# Antibody variants against archaeal mannose-1-phosphate guanylyltransferase RfbM

Target sequence: MSLVRRDSEVGREQAAGARKTYIQWLIDRRDGAPNFELRKFTLEPGGEIPAHLHPDIEHEQYVLRGEYTITLDGKPYKVGPGTAIFIPANTVHSYRNDGDEPAEFLCIIPRREKYGVVWVEEERGSR

Starting Fv, with heavy (HC) and light (LC) chains each numbered sequentially: VH: EVQLVQSGAEVKKPGESLKISCKGSGYKSKRPSIGWVRQMPGKGLEWMGMIFIEESYTRYSPSFQGQVTISADKSITTAYLQWSSLKASDTAMYYCARVFYLDGQFVVDPWGQGTLVTVSS VL: DIVMTQTPLSSPVTLGQPASISCRSSQSLLSNNGSSSLSWLQQRPGQPPRLLIYKASSRFSGVPDRFSGSGAGTDFTLKISRVEAEDVGVYYCMQFSNLQATFGGGTKVEIK

Structure prediction before any mutation:
């Protein structure tokens, strides 16, 4: 079935394991989407998603609003509206909004029978 | 200081089951991950797979998929390696090792003392 | 499916002399941050392995400075500037990607 809705019609919930970060499942399997799920994330000021990975799931992301830092394989990138981001499966990544404005991005994932988040035990070397 | 203590040596016959353990202590994180490594007599190291204990998420090396079961009890921070039916070719030293993310890469340290498994008729 | 190939298989060394061990990966280990995700392990006789080097050249905590790593991409080297009796053992290179580790075949360092 075709579907058109505004994101305001989709409830937002706190993203699991994150701080001041919210997710909306804009189009997913419940709508009959067979291959992909479309999600919107909101990182409020001070929002954070700690280092983690998703087994066997890639992400394609697009920044809609605000600025934030995404760290991929230990390298930080400051990103803003119009930025496209590819996160290969099993890639350790994290997010931080150190600004005073909300940031928003879209996230597309492939549909899988089950999803998981693996939170990574992280340390820094000397210096 | 993180320490891993493995269960003692085992002498078994082909076809018997076995479950060996790796108990961790001294973690700074609440999210420990444990890998399992086989070392056959006089041979090198072979990665068997790993578990993220809190999530109960396991990842097997292709060579060991379906050959062993990796599991954990997070209440006692213990990982397990299990065979349903041992073969003589399973005779080896088995190590567990802490897996963690250090400066942007996964590394393994420390290692447990090893559990020698001898399977003979 | 990353294959790690070590040479030599055995490295007999006079006490106090240098040793050099090579490791080659079948695929590049270079990450986006410009470092290579390559570790070196030491296994002394009768002991479990221990981490020596990570990121190709970074010494792990407590590792003596006579151990040094170098290389990038697919070709890596571990050097021991002056071999001591306690350095006898087998040395392994290791990579970890896609939640999968693979090891080199090992290099035995022994005193001749």
């Amino acid at each position: 079935m075709s579907l058109v809705r505004r994101d305001s019609e989709v409830g937002r919930e706190q993203a699991a394991g994150a701080r001041k970060t919210y997710i909306q499942w804009l189009i997913d399997r419940r709508d009959g989407a067979p291959n992909f799920e479309l999600r919107k994330f909101t990182l409020e000021p001070g929002g954070e998603i700690p280092a983690h990975l998703h087994p066997d799931i890639e992400h394609e992301q697009y920044v809609l609003r605000g600025e934030y830092t995404i760290t991929l394989d230990g390298k930080p990138y400051k990103v803003g509206p119009g930025t496209a981001i590819f996160i290969p499966a099993n890639t350790v990544h994290s997010y931080r909004n150190d600004g005073d404005e909300p940031a928003e991005f879209l996230c597309i994932i492939p549909r899988r029978e089950k999803y998981g988040v693996v939170w990574v035990e992280e340390e820094r070397g000397s210096r | 200081e993180v320490q891993l203590v493995q269960s003692g040596a085992e002498v078994k016959k082909p076809g018997e089951s076995l479950k060996i353990s790796c108990k961790g202590s001294g973690y700074k994180s609440k999210r420990p991950s444990i890998g399992w490594v086989r070392q056959m007599p006089g041979k090198g190291l072979e990665w068997m797979g790993m578990i993220f204990i809190e999530e109960s998420y396991t990842r097997y090396s292709p060579s060991f998929q379906g050959q062993v079961t990796i599991s954990a009890d997070k209440s006692i921070t213990t990982a397990y390696l299990q065979w349903s039916s041992l073969k003589a070719s399973d005779t080896a030293m088995y190590y567990c090792a802490r897996v963690f993310y250090l400066d942007g890469q996964f590394v393994v340290d420390p290692w447990g003392q090893g559990t020698l498994v001898t399977v003979s008729s | 499916d990353i294959v790690m190939t070590q040479t030599p298989l055995s490295s007999p060394v006079t006490l106090g002399q240098p040793a050099s061990i090579s490791c080659r990966s079948s695929q590049s280990l270079l990450s986006n941050n410009g470092s290579s995700s390559l570790s070196w392990l030491q296994q002394r006789p009768g002991q479990p392995p221990r981490l020596l080097i990570y990121k190709a050249s970074s010494r792990f905590s407590g590792v003596p400075d006579r151990f040094s790593g170098s290389g990038a991409g697919t070709d890596f080297t571990l050097k021991i500037s002056r071999v001591e009796a306690e350095d006898v053992g087998v040395y392994y290179c290791m990579q970890f990607s896609n939640l999968q580790a693979t090891f080199g075949g090992g290099t035995k360092v022994e005193i001749k």

Every structure and binding effect described here is predicted by computation rather than measured.

## Trial 1

Problem: What does leucine in place of HC Arg59, in CDR-H2, do?

Solution: Predicted binding is about the same, so the starting design remains the current lead. The salt bridge to target Asp56 disappears, while HC Tyr57 gains a possibly compensating hydrogen bond to target Asn90.

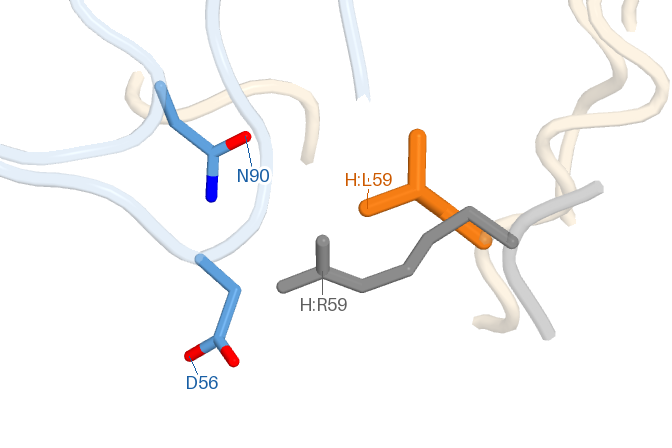
Leucine (new, orange) in place of HC Arg59 (old, gray), with target Asp56 and Asn90 (blue). Dashes in these pictures mark polar contacts in a single prediction; the discussion ignores those that don't recur across predictions.

## Trial 2

Problem: How do phenylalanine in place of HC Tyr57 (CDR-H2) and tryptophan in place of HC Tyr101 (CDR-H3) fare?

Solution: The variant roughly ties in silico and is set aside. Phenylalanine still touches target Pro55 and Val118, suggesting the hydroxyl is dispensable. Tryptophan keeps tyrosine's contacts with target Val92, Val120 and Glu122, and also reaches Asp73.

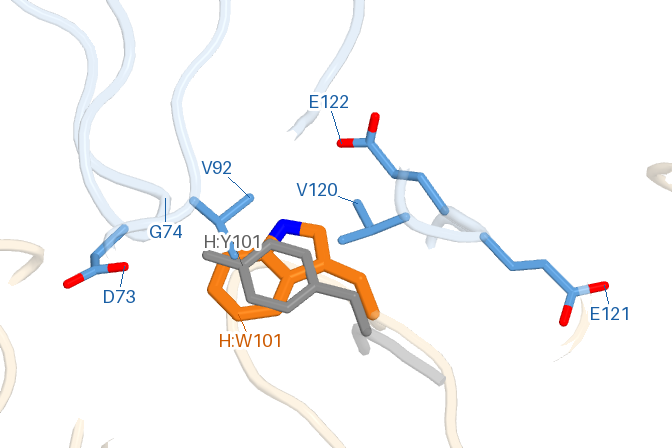
Tryptophan in place of HC Tyr101, with target Asp73, Val92, Val120 and Glu122.

## Trial 3

Problem: What about tryptophan in place of HC Arg31 (CDR-H1) and tyrosine in place of HC Phe100 (CDR-H3)?

Solution: Predicted binding holds steady, and neither is kept. Tryptophan extends contact from target Trp119 to Pro50, and tyrosine from target Glu123 to Glu121. Touching more surface need not help.

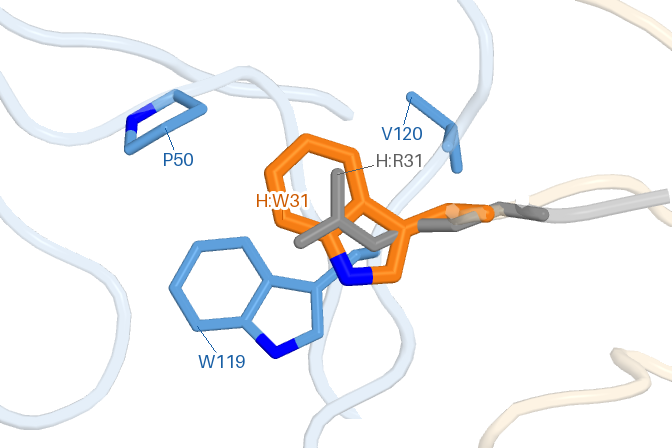
Tryptophan in place of HC Arg31, with target Pro50 and Trp119.

## Trial 4

Problem: What follows from tyrosine in place of both HC Pro32 (CDR-H1) and HC Asp103 (CDR-H3)?

Solution: Computed performance is similar, so the current lead stands. Position 32 still only grazes target Glu121. HC Tyr103 lies against target Arg124 and Gly125 but loses the backbone hydrogen bond to Glu123.

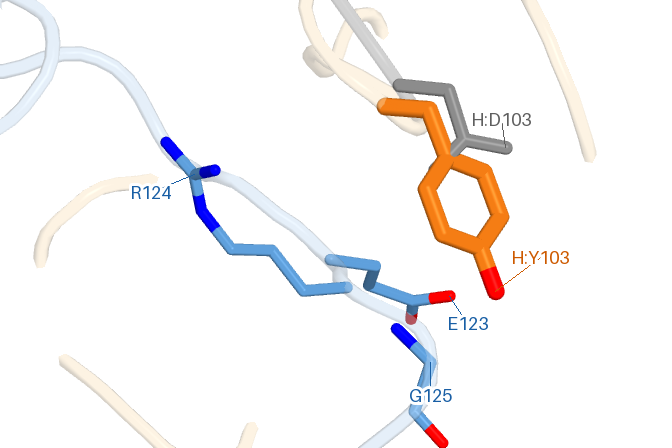
Tyrosine in place of HC Asp103, the old binder overlaid on the new pose, with target Glu123, Arg124 and Gly125.

## Trial 5

Problem: How do glutamate in place of HC Phe52 (CDR-H2) and histidine in place of HC Arg98 (CDR-H3) perform?

Solution: Predicted binding is weaker, and both are dropped. Glutamate puts charge against hydrophobic target Val118, where a ring sat. Histidine trades salt bridges to target Glu121 and Glu123 for a hydrogen bond to Glu121. Either change could be responsible.

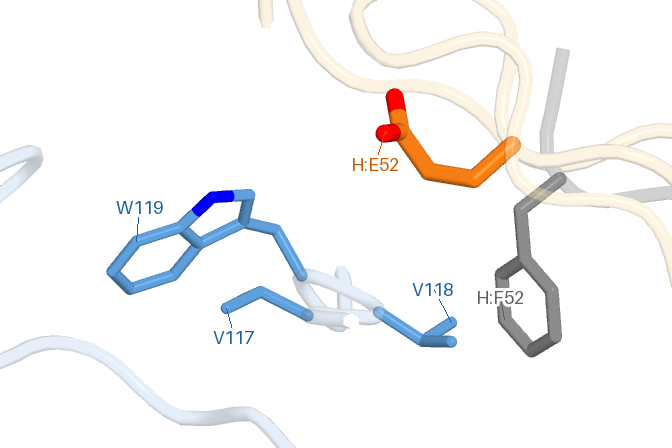
Glutamate in place of HC Phe52, with target Val117, Val118 and Trp119.

## Trial 6

Problem: What happens with aspartate in place of HC Glu55 (CDR-H2) and valine in place of HC Phe100?

Solution: The prediction is essentially unchanged, and the current lead stays. The shorter aspartate still touches target Val118 but loses the hydrogen bond to the Trp119 backbone. Valine maintains contact with target Glu123 without a ring.

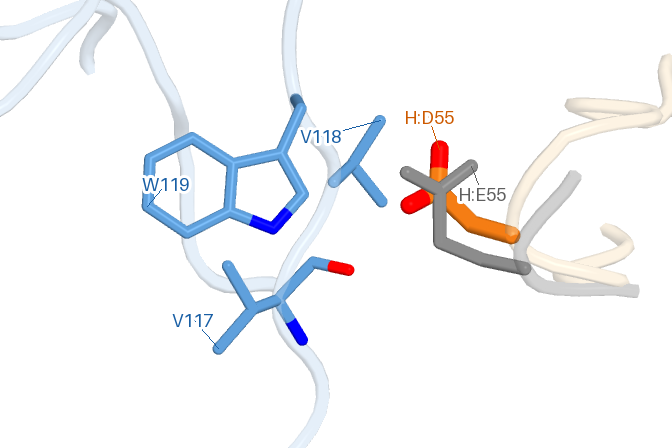
Aspartate in place of HC Glu55, with target Val118 and Trp119.

## Trial 7

Problem: What does arginine in place of LC Ser37, in CDR-L1, do?

Solution: Predicted binding is stronger, making this the current lead. Serine had no consistent target contact, whereas the long, positive arginine forms a salt bridge with target Asp73, the likely source of the gain.

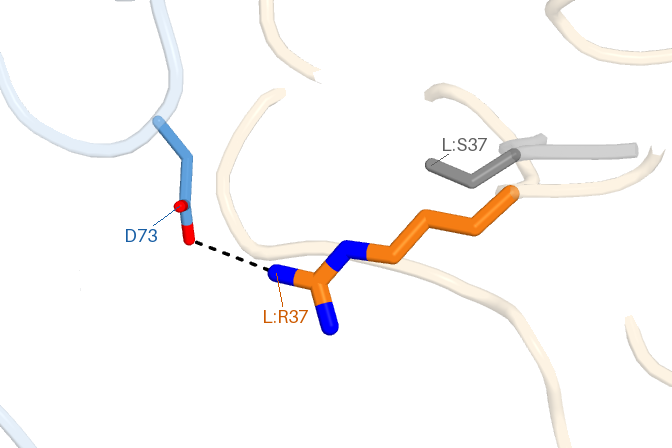
Arginine in place of LC Ser37, with target Asp73.

## Trial 8

Problem: How do tyrosine in place of HC Arg98 and arginine in place of HC Gly104, both in CDR-H3, fare?

Solution: They roughly match the current lead in silico and are not kept. Tyrosine gives up both salt bridges for a hydrogen bond to target Glu123. Arginine hydrogen-bonds to the backbone of target Gly74, which glycine only brushed, perhaps offsetting that loss.

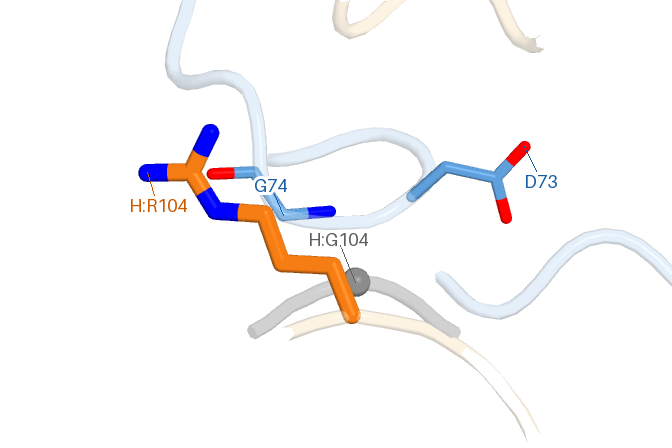
Arginine in place of HC Gly104, with target Asp73 and Gly74.

## Trial 9

Problem: What about serine in place of HC Asp103 and lysine in place of LC Leu99 (CDR-L3)?

Solution: The pair underperforms in silico and is dropped. Serine loses the hydrogen bonds to the target backbone at Glu123 and Gly125. Lysine loses leucine's hydrophobic contact with target Leu53. Their effects cannot be separated.

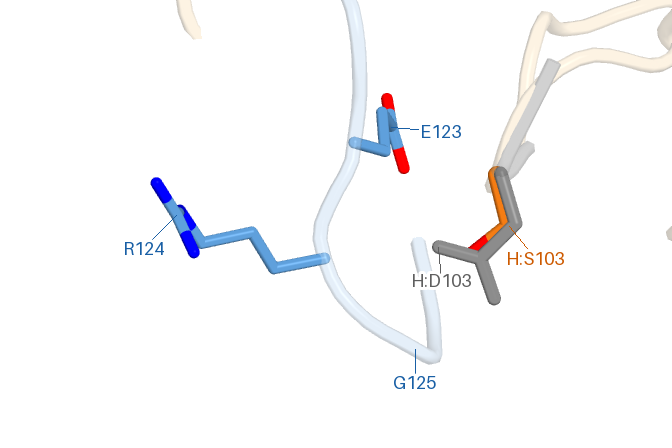
Serine in place of HC Asp103, with target Glu123, Arg124 and Gly125.

## Trial 10

Problem: What follows from lysine in place of HC Pro32 and asparagine in place of HC Tyr101?

Solution: This variant outperforms the current lead in silico and replaces it. Lysine finds no lasting partner. Asparagine keeps the backbone hydrogen bonds to target Glu121 and Glu123 but loses Val92. Nearby, HC Arg31 gains contact with target Val120 and Glu121, while HC Ser29 lets go of Glu121. These contacts do not clearly explain the gain.

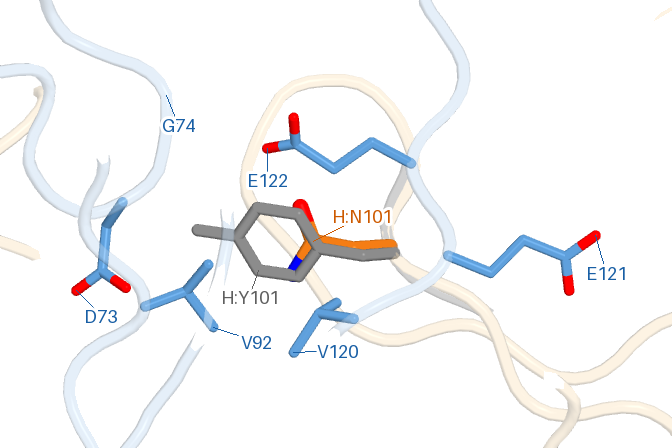
Asparagine in place of HC Tyr101, with target Val92, Val120 and Glu122.

## Trial 11

Problem: What does restoring tyrosine in place of HC Asn101 do?

Solution: Predicted binding is weaker, so asparagine stays. Tyrosine regains target Val92 with the same backbone bonds, so the contacts leave this isolated preference for asparagine unexplained.

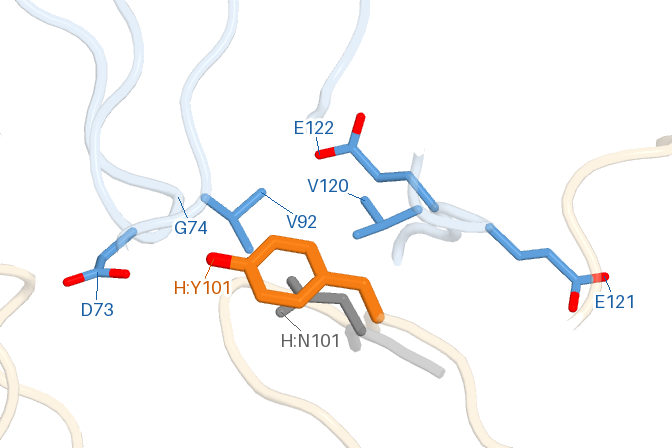
Tyrosine in place of HC Asn101, with target Val92, Val120 and Glu122.

## Trial 12

Problem: How do arginine in place of HC Phe100 and phenylalanine in place of HC Asn101 perform?

Solution: Predicted binding is stronger, and both join the current lead. Arginine forms a salt bridge with target Glu123, which the old ring merely touched. Phenylalanine adds contact with target Asp73 and Val92, though the backbone bond to Glu121 goes. Charge pairing and hydrophobic packing may both contribute.

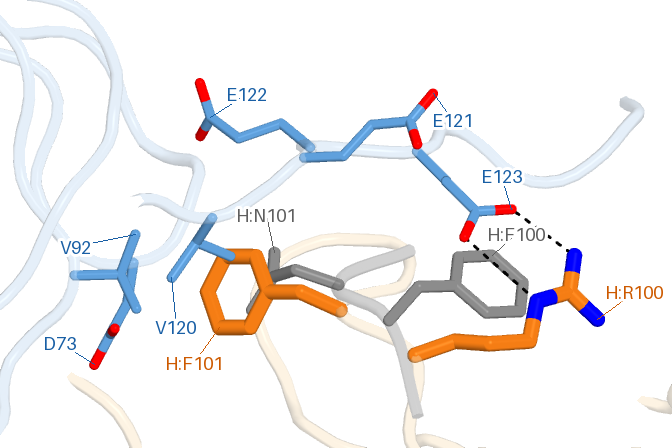
Arginine in place of HC Phe100 and phenylalanine in place of HC Asn101, with target Asp73, Val92 and Glu123.

## Trial 13

Problem: What happens with asparagine in place of HC Phe101 and glutamine in place of LC Asn98 (CDR-L3)?

Solution: The variant underperforms in silico and is discarded. Glutamine preserves the hydrogen bond to target Asn90, while asparagine loses target Asp73 and Val92. The missing ring is a plausible but unisolated cause.

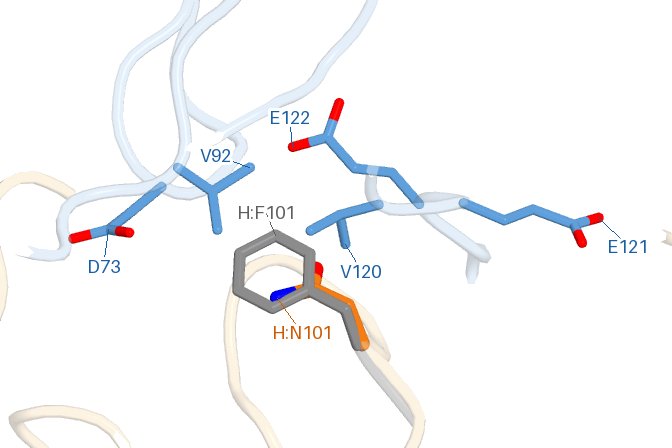
Asparagine in place of HC Phe101, with target Asp73, Val92 and Val120.

## Trial 14

Problem: What does tyrosine in place of HC Arg98 do alone?

Solution: Predicted binding scarcely moves, and the current lead stands. The salt bridge to target Glu123 gives way to a glancing contact, perhaps tolerated because HC Arg100 also pairs with that glutamate.

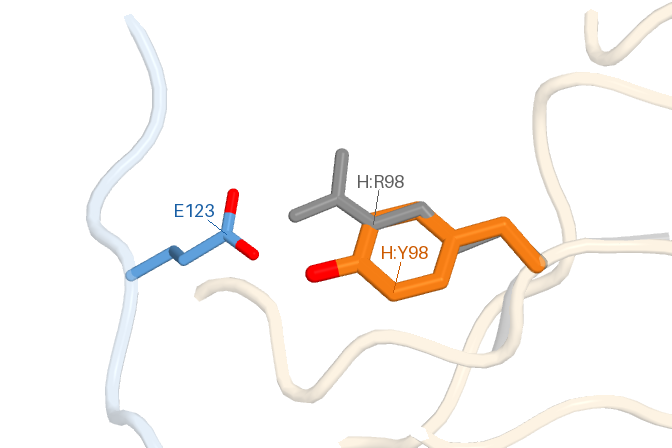
Tyrosine in place of HC Arg98, with target Glu123.

## Trial 15

Problem: How do lysine in place of HC Phe101 and arginine in place of HC Gly104 fare?

Solution: Predicted binding is far weaker, and neither is kept. The modelled complex is too uncertain for contacts to be read. Since HC Arg104 was tolerated in Trial 8, suspicion falls on putting charge where a ring met target Val92 and Val120.

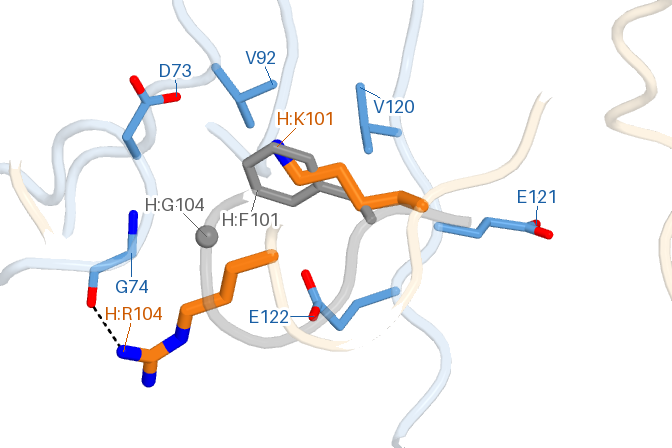
Lysine in place of HC Phe101 and arginine in place of HC Gly104, with target Gly74, Val92 and Val120.

## Trial 16

Problem: What about valine in place of HC Arg31 and methionine in place of HC Phe101?

Solution: The pair underperforms by a wide margin in silico and is dropped. The short valine loses target Trp119, and methionine loses target Asp73 and Val120. LC Asn32 also loses its hydrogen bonds to target Leu72 and Tyr77. These losses may add up.

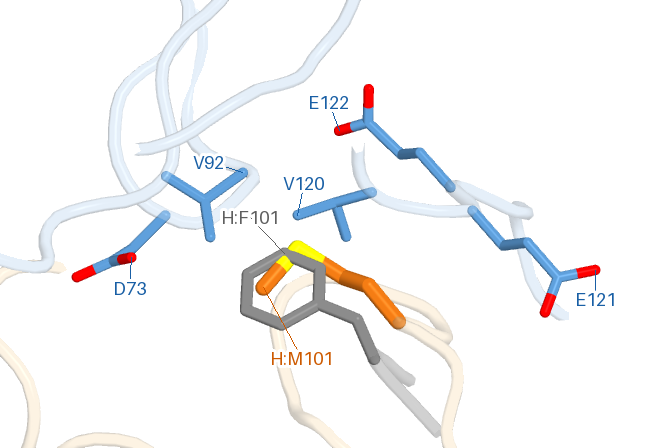
Methionine in place of HC Phe101, with target Asp73, Val92 and Val120.

## Trial 17

Problem: What follows from histidine in place of HC Tyr57 and methionine in place of HC Phe101?

Solution: Predicted binding is weaker, so the current lead stays. Both positions keep their target partners, including Pro55 and Val118 for histidine, so contacts offer no explanation. A smaller polar ring or a flexible chain may fit less snugly.

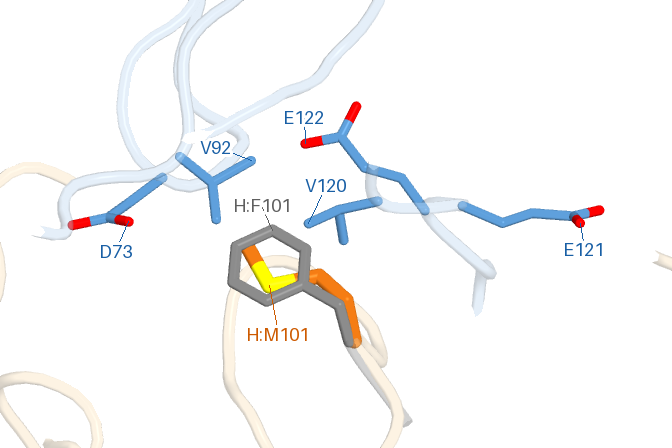
Methionine in place of HC Phe101, with target Val92, Val120 and Glu122.

## What this target wants

The best design comes from Trial 12, with far stronger predicted binding than the start and a confidently modelled interface. It carries LC Arg37 and HC Lys32, Arg100 and Phe101.

Final sequence: VH: EVQLVQSGAEVKKPGESLKISCKGSGYKSKRKSIGWVRQMPGKGLEWMGMIFIEESYTRYSPSFQGQVTISADKSITTAYLQWSSLKASDTAMYYCARVRFLDGQFVVDPWGQGTLVTVSS VL: DIVMTQTPLSSPVTLGQPASISCRSSQSLLSNNGSSRLSWLQQRPGQPPRLLIYKASSRFSGVPDRFSGSGAGTDFTLKISRVEAEDVGVYYCMQFSNLQATFGGGTKVEIK

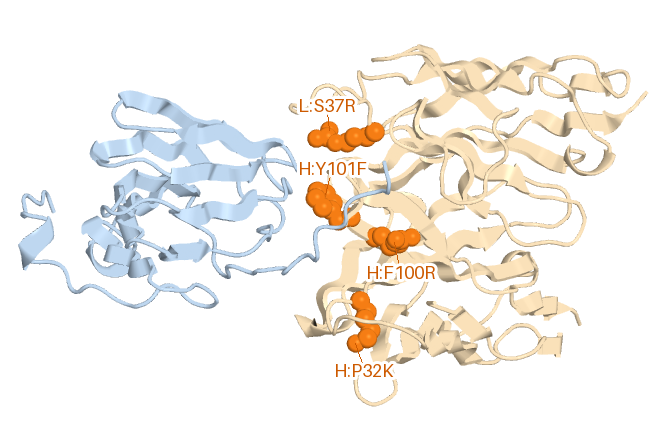
The final complex, with the target pale blue, the binder pale orange and side chains differing from the start as orange spheres.

The predictions favor positive side chains facing the target's acidic loops. LC Arg37 against target Asp73 is the clearest case. HC Arg100 against target Glu123 fits the pattern, whereas HC Arg59 and Arg98 appear individually replaceable.

At HC 101, they favor phenylalanine against target Val92 and Val120, at least alongside HC Arg100. A ring alone is insufficient, since asparagine outperforms tyrosine there in silico.

Paired changes suggest keeping aromatic HC Phe52 and Tyr57 against target Val118, long HC Arg31 against target Trp119, hydrophobic LC Leu99 against target Leu53, and HC Asp103 hydrogen-bonded to the target backbone. They argue against charge at these hydrophobic contacts and against lysine or methionine at HC 101. Enlarging rings simply to touch more of the target brings no predicted benefit.